Target, the BEACH-type PH domain of human protein FAN: NISEKLHMECKAEMVTPLVTNPGHVCITDTNLYFQPLNGYPKPVVQITLQDVRRIYKRRHGLMPLGLEVFCTEDDLCSDIYLKFYEPQDRDDLYFYIA

Starting design, a 74-residue minibinder: GVSNKTLSQALIKFDQLILYLREQGVKLHKIDFSDAFEKLLEIDFGLKISDFSKSQKKDIKEYIKDRASSFYLN

Folding the sequences together gives this model.
Amino acid sequence: NISEKLHMECKAEMVTPLVTNPGHVCITDTNLYFQPLNGYPKPVVQITLQDVRRIYKRRHGLMPLGLEVFCTEDDLCSDIYLKFYEPQDRDDLYFYIA
Amino acid sequence: GVSNKTLSQALIKFDQLILYLREQGVKLHKIDFSDAFEKLLEIDFGLKISDFSKSQKKDIKEYIKDRASSFYLN
């Protein structure tokens, strides 16, 4: 099959109900991936960019480091909530997807 | 007064509460987010909105507005 072309990769954390899970965000021409660091039991999250319905820049606490991605309109909560270490990484990802 | 560190922690915990409620199947568009945040402050932090400075209250209002707008666009 066709291979995906990597566009961007950076460190981030996935925000979950109990904790934040550090890992790597990768974005290709077709998908957004979040890969947790070794030793964290969560699976790789894969989101097809064509399925993205809404994306919001968020303040995580008081810092402009959050990004929420929504793939359904019926469920108003995000399919993934990412916290970045650098605002520029968050903004770069936002503008690529938006 | 209440520190910005404490406010930041409360907002982060509220984000996590929202994700928890979604996981449990709660219909988020029916939630009064201002009321829910006030209850979280009371229960988890022992605080009231009146404990925050004017600048902090503005931050809270903007945060709640942003979260609510995600759920009222349906």

The site combined strands carrying target Y56, R58, E68, F70 and Y81 with loops at T16–V19 and R59–L62. Binder helix 1 reached both loops and target Y81, while helix 3 lay by target Y56, R58 and R59. All structures and binding outcomes here were predicted, not measured. Each design was made from and compared with the best so far, called the reference.

## Design 1

For binding, Q16K, D59E and L73K together were predicted to be neutral. Binder K16 traded a hydrogen bond to the target T16 backbone for one to T20. Binder E59 preserved the salt bridge with target R59, while K73 only grazed target R54.

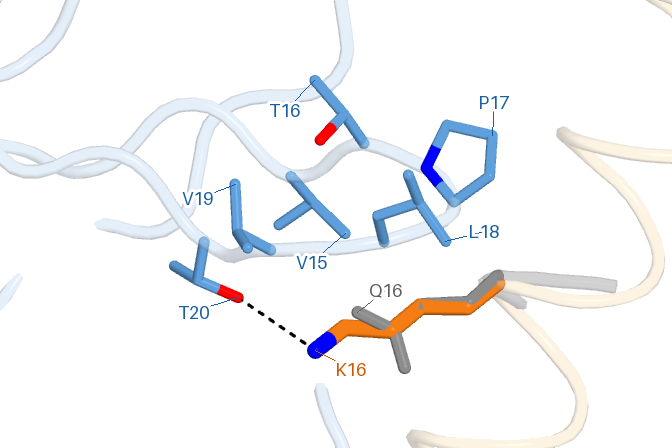
Q16K is shown with the old side chain gray, the new one orange and target residues, including P17 and T20, blue. Throughout, dashed lines are the polar contacts of just the one model drawn; a bond that most other predictions lack is treated as absent in the text.

## Design 2

S70V was expected to leave binding unchanged. Valine gave up serine's hydrogen bond to target R58 and contact with Y56 but reached target F70 and L76, apparently an even exchange.

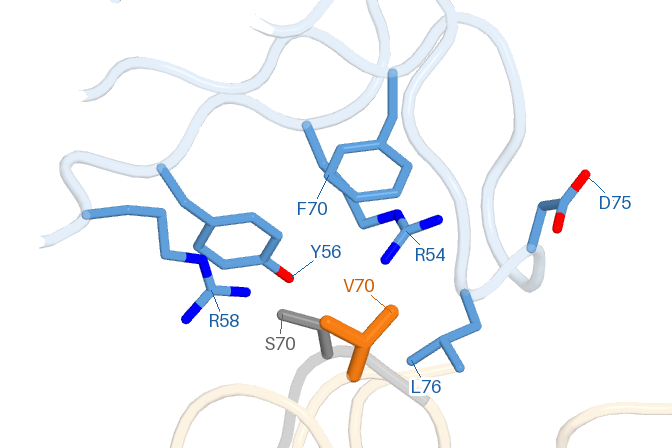
S70V is shown with target Y56, R58, F70 and L76.

## Design 3

The L11Y, I18S and S70W variant was modelled on par with the reference. The larger rings found no new partners: Y11 stayed against target G61 and L62, and W70 against target Y56 and R58. Binder position 18 remained outside the interface.

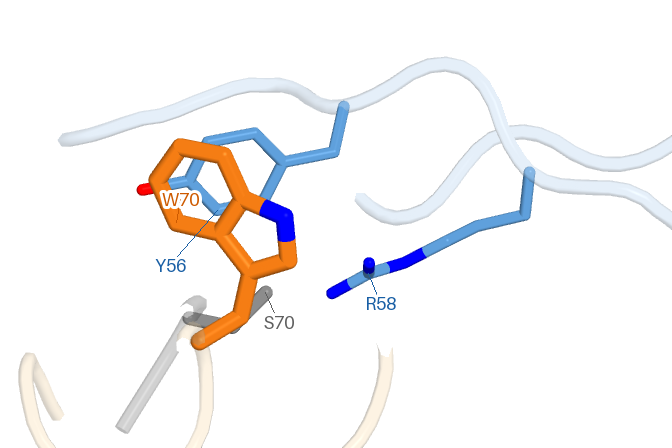
S70W appears beside target Y56 and R58.

## Design 4

The computed effect of Q16V, L28Y and S70D was neutral. Binder D70 formed a salt bridge with target R58, while V16 lacked the amide that had bonded to the target T16 backbone. Binder Y28 made no lasting contact.

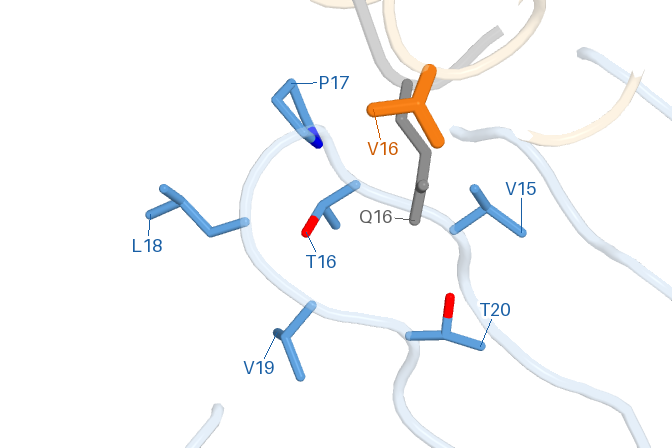
Q16V is drawn with target V15 through T20.

## Design 5

R22K, S70I and F71Y were expected to strengthen the complex, and this design became the reference. Binder K22 exchanged contact with target C77 for a salt bridge to D79. Isoleucine spanned target Y56, R58 and F70, and the ring at binder 71 moved from target L76 to F70. Fuller coverage of this aromatic patch plausibly helped, although no substitution was isolated.

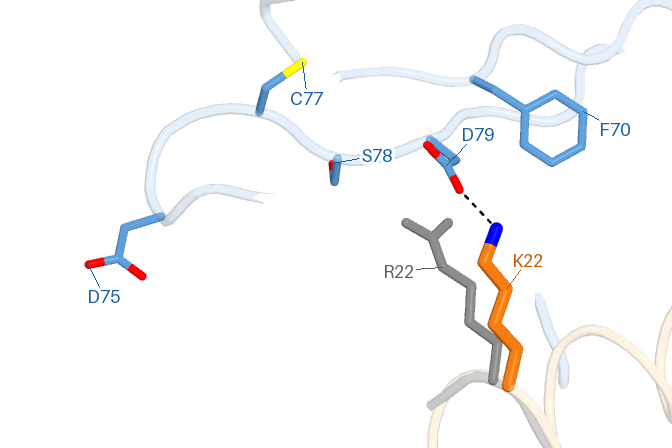
R22K is shown with target C77, S78 and D79.

## Design 6

The D66E variant was predicted to perform worse than the reference. Aspartate had only brushed target R58, whereas the longer glutamate formed a salt bridge with it. Binder D59 and Y63 lost contact with target L62 and R59, respectively, which may have outweighed the new pairing.

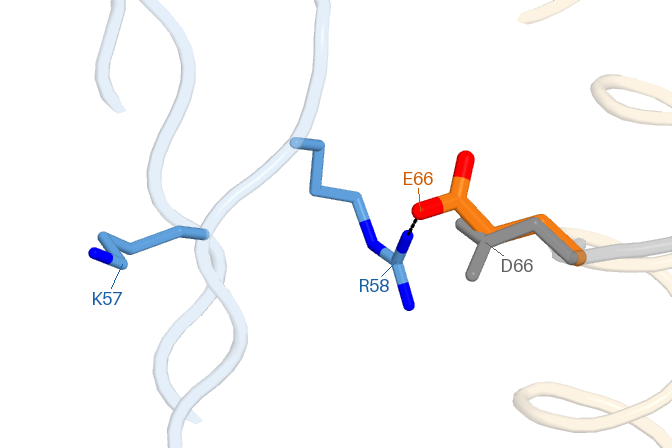
D66E appears with target K57 and R58.

## Design 7

K54D was modelled as neutral for binding. Neither residue at this helix 3 position engaged the target steadily, which probably explained why reversing the charge was tolerated.

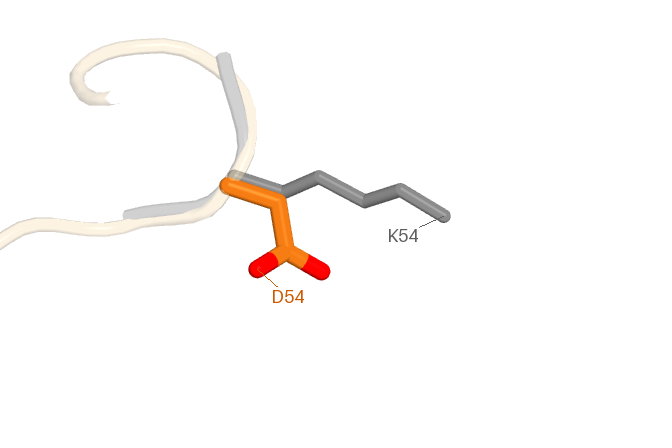
K54D is shown with no target residue near enough to draw.

## Design 8

A36L, K48S and S69P were expected to leave the complex about as stable. Binder P69 reached target L76, while binder positions 36 and 48 stayed off the interface. Elsewhere, a salt bridge formed between binder E62 and target R59 as that between binder K22 and target D79 disappeared.

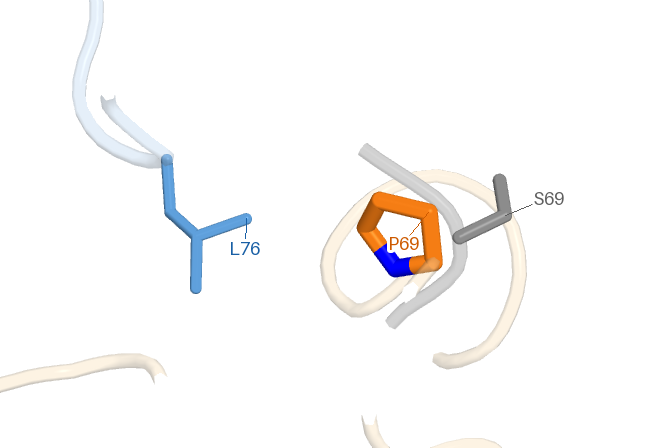
S69P is drawn beside target L76.

## Design 9

The T6I, K22R and V26K variant fell below the reference in predicted binding. Arginine left target D79 for E68 and the L76–S78 stretch, while binder I6 and K26 made little or no contact. Binder I70 lost target F70 and binder Y20 lost target P17, so arginine's gains may have come at the expense of nonpolar packing.

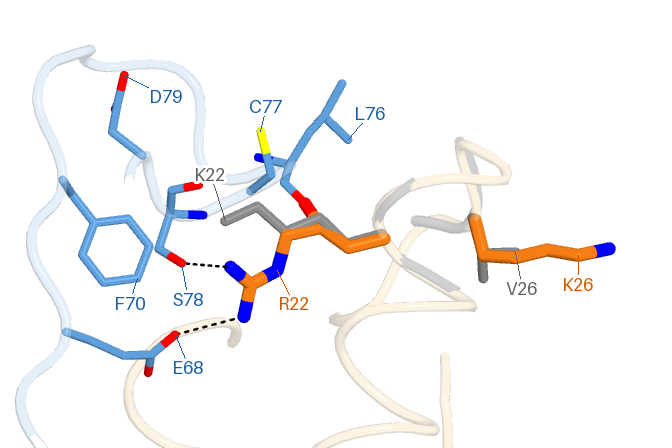
K22R and V26K are shown with target E68 and L76 through D79.

## Design 10

D15V, Q16H and I70D were jointly neutral in the prediction. Binder V15 still touched target Y81 without hydrogen bonding, and D70 traded target F70 for a salt bridge with R58. Histidine hydrogen bonded to target T20 and the T16 and P17 backbones, possibly offsetting those losses.

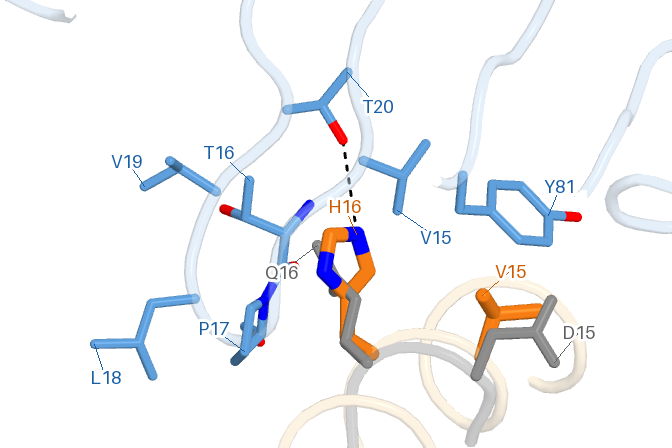
Q16H and D15V appear with target V15 through T20 and Y81.

## Design 11

E23Q, A36L and R67T were expected to strengthen the complex greatly, and all were carried forward. Binder R67 had held a positive charge beside target R58, and threonine replaced that likely repulsion with a hydrogen bond. Although not tested alone, this seemed the likeliest cause, since binder Q23 only skimmed target P17 and binder L36 had no steady partner.

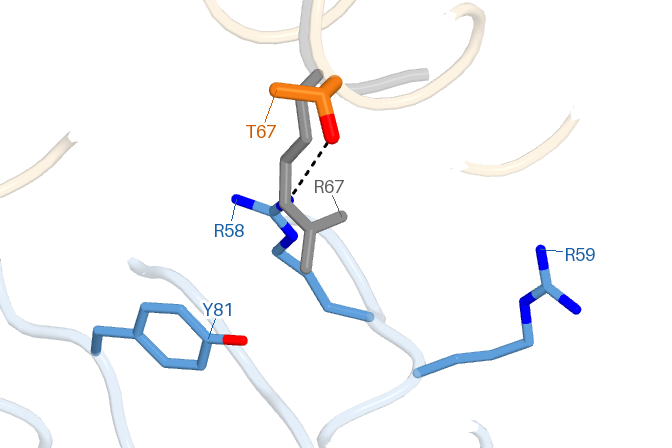
R67T is shown with target R58, R59 and Y81.

## Design 12

The D15M variant was predicted to outperform the reference and replaced it. Methionine kept contact with target Y81 but surrendered aspartate's hydrogen bond to it and salt bridge to target R58. Binder N4 and S8 regained target L62, and binder L11 regained target G61. A flexible nonpolar side chain may have let helix 1 settle better.

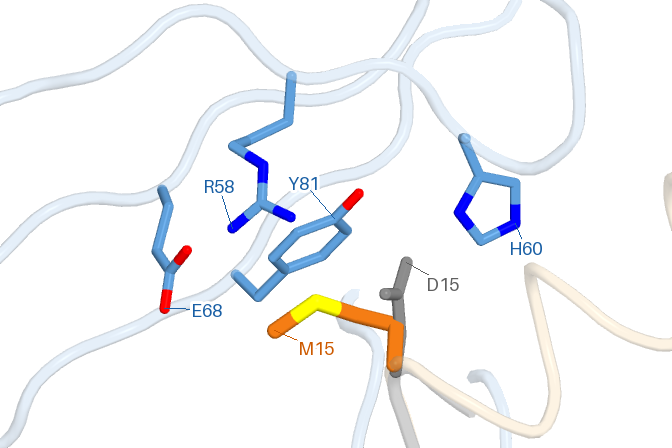
D15M is drawn with target R58, H60, E68 and Y81.

## Design 13

T67A, I70V and L73A were computed to be strongly detrimental to binding. Binder A67 lost the hydrogen bond to target R58, and V70 left target Y56 and F70, lying against R58 and E68. Although binder A73 reached target F70, helix 1 also shed contacts, suggesting that trimming helix 3 unsettled the wider interface.

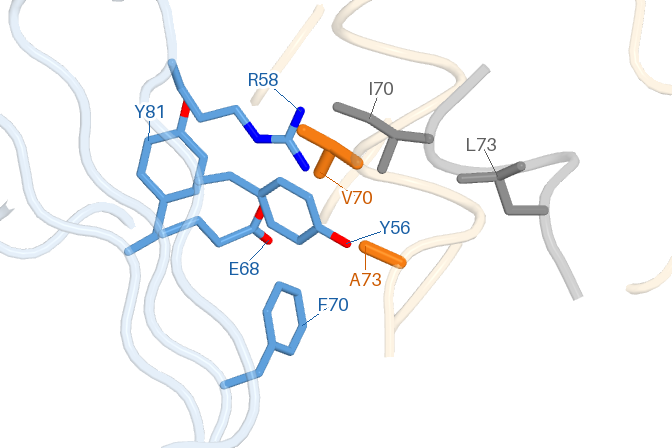
I70V and L73A appear with target Y56, R58 and F70, with the old binder laid onto the new pose.

## Design 14

Q16I was expected to make no clear difference to binding. Isoleucine stayed against target P17 without the hydrogen bond to the T16 backbone, suggesting that this bond was dispensable.

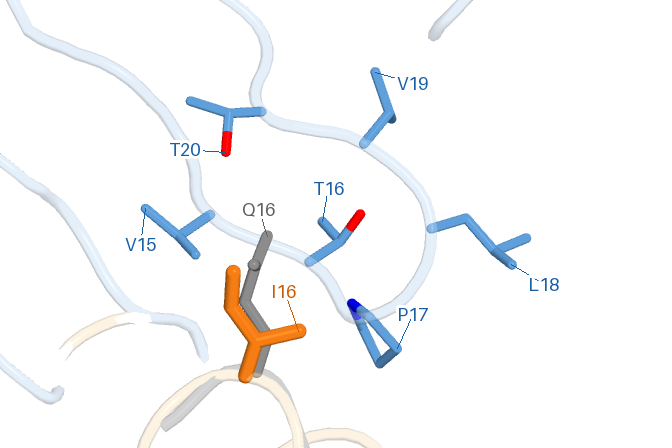
Q16I is shown with target V15 through T20.

## Design 15

The L11A, Q23I and Y71F variant was modelled as far worse than the reference. Alanine kept target L62 but no longer reached G61. Without its hydroxyl, binder residue 71 lost a hydrogen bond to target E68, and its ring left target F70. Either loss could have outweighed the contact binder I23 made with target P17.

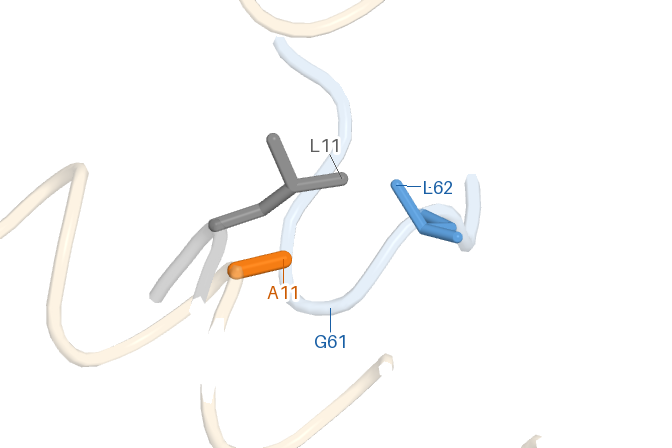
L11A appears beside target G61 and L62.

## Design 16

N4E, Q16K and D59E were predicted to be detrimental. Binder E4 retained target L62, but E59 scarcely reached it, and K16 left target T16 and P17 for V15. Looser contact with both loops may have mattered, although Q16K and D59E had been tolerated in design 1, where lysine kept target P17.

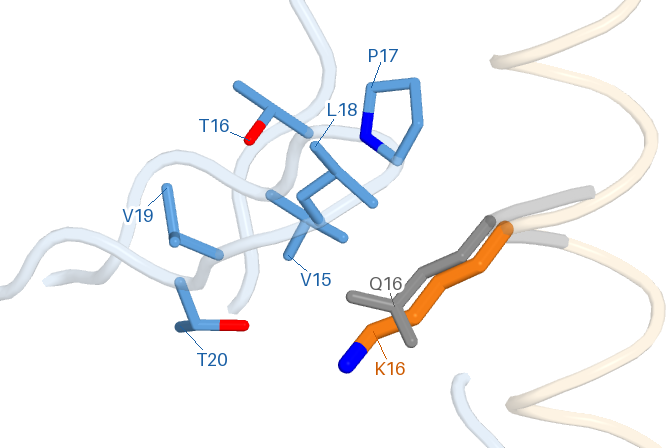
Q16K is drawn with target V15 through T20.

## Design 17

N4Q, S8W and Q16M were expected to weaken the complex. Tryptophan covered target G61 and L62, while binder Q4 lost L62 and binder L11 lost G61, perhaps through crowding. Methionine spread along target P17, L18 and V19 but gave up the backbone hydrogen bond.

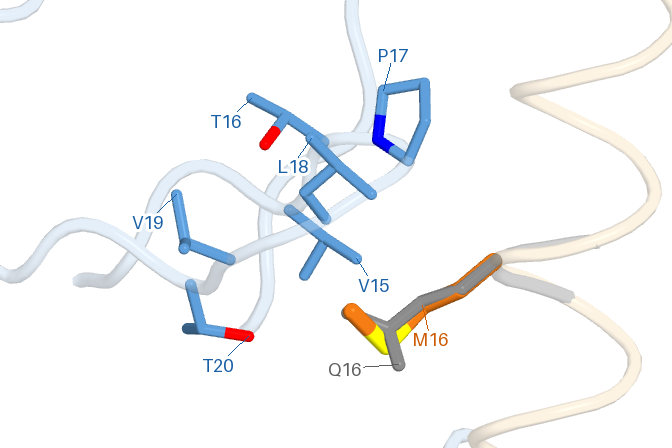
Q16M is shown with target P17, L18 and V19.

## Design 18

The S8V, K13A and I70V variant matched the reference in predicted binding. Binder V8 kept target L62, and position 13 stayed clear of the target. Unlike in design 13, binder V70 retained target Y56, R58 and F70, so valine apparently sufficed here.

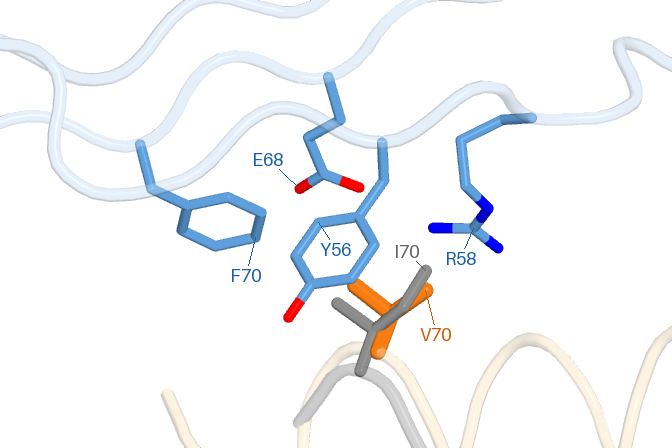
I70V appears with target Y56, R58, E68 and F70.

## Design 19

S8Q, M15V and I70T were computed to harm binding. Glutamine shifted from target L62 to G61, valine still touched target Y81, and threonine kept target Y56 and F70 but lost R58. Binder N4 and L11 also lost loop contacts, so the cost could not be assigned to one substitution.

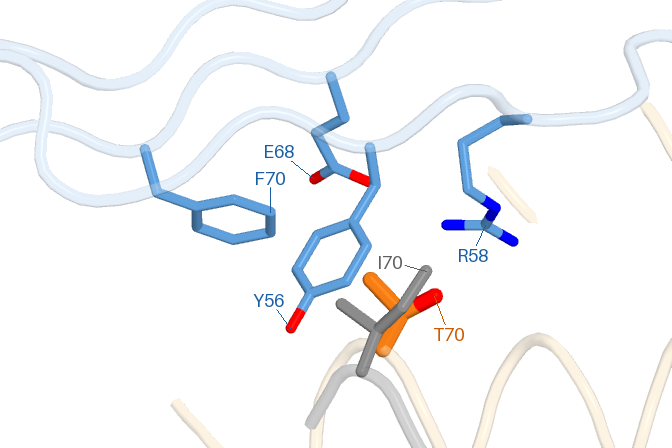
I70T is drawn with target Y56, R58, E68 and F70.

## What the predictions favored

Design 12 was the best overall and was predicted to bind far better than the start. It carried D15M, R22K, E23Q, A36L, R67T, S70I and F71Y.

Final sequence: GVSNKTLSQALIKFMQLILYLKQQGVKLHKIDFSDLFEKLLEIDFGLKISDFSKSQKKDIKEYIKDTASIYYLN

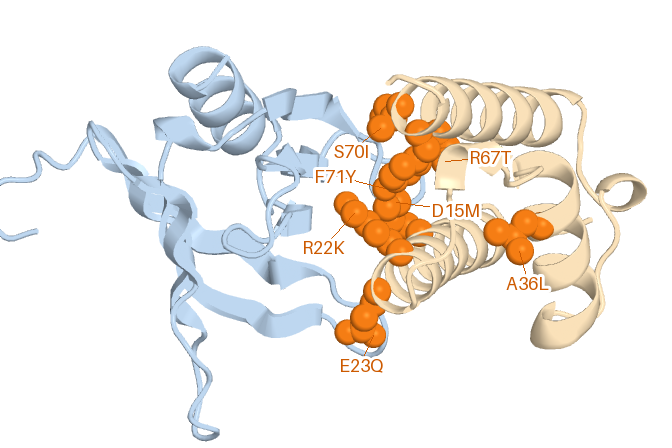
The whole complex shows the target in pale blue and the binder in pale orange, with side chains changed from the start as orange spheres.

On helix 1, the predictions favored a largely nonpolar face: binder L7, L11 and I12 against the target H60–L62 loop, M15 and L19 against target Y81, and L19 and Y20 against target P17. D15M was the only improvement isolated by a single substitution. Binder position 16 accepted glutamine or isoleucine, and K22 supplied a positive charge for target D79.

On helix 3, they favored a small, uncharged hydrogen-bonding residue at binder 67 beside target R58, a branched nonpolar residue at 70 across target Y56, R58 and F70, and tyrosine at 71 reaching target E68 and F70. These preferences were inferred from combined substitutions.

The predictions argued against D66E and, less directly, against arginine at binder 67, alanine at 11 or 67, tryptophan at 8 and loss of the Y71 hydroxyl. An added salt bridge was no assurance of better predicted binding, particularly when packing elsewhere was lost.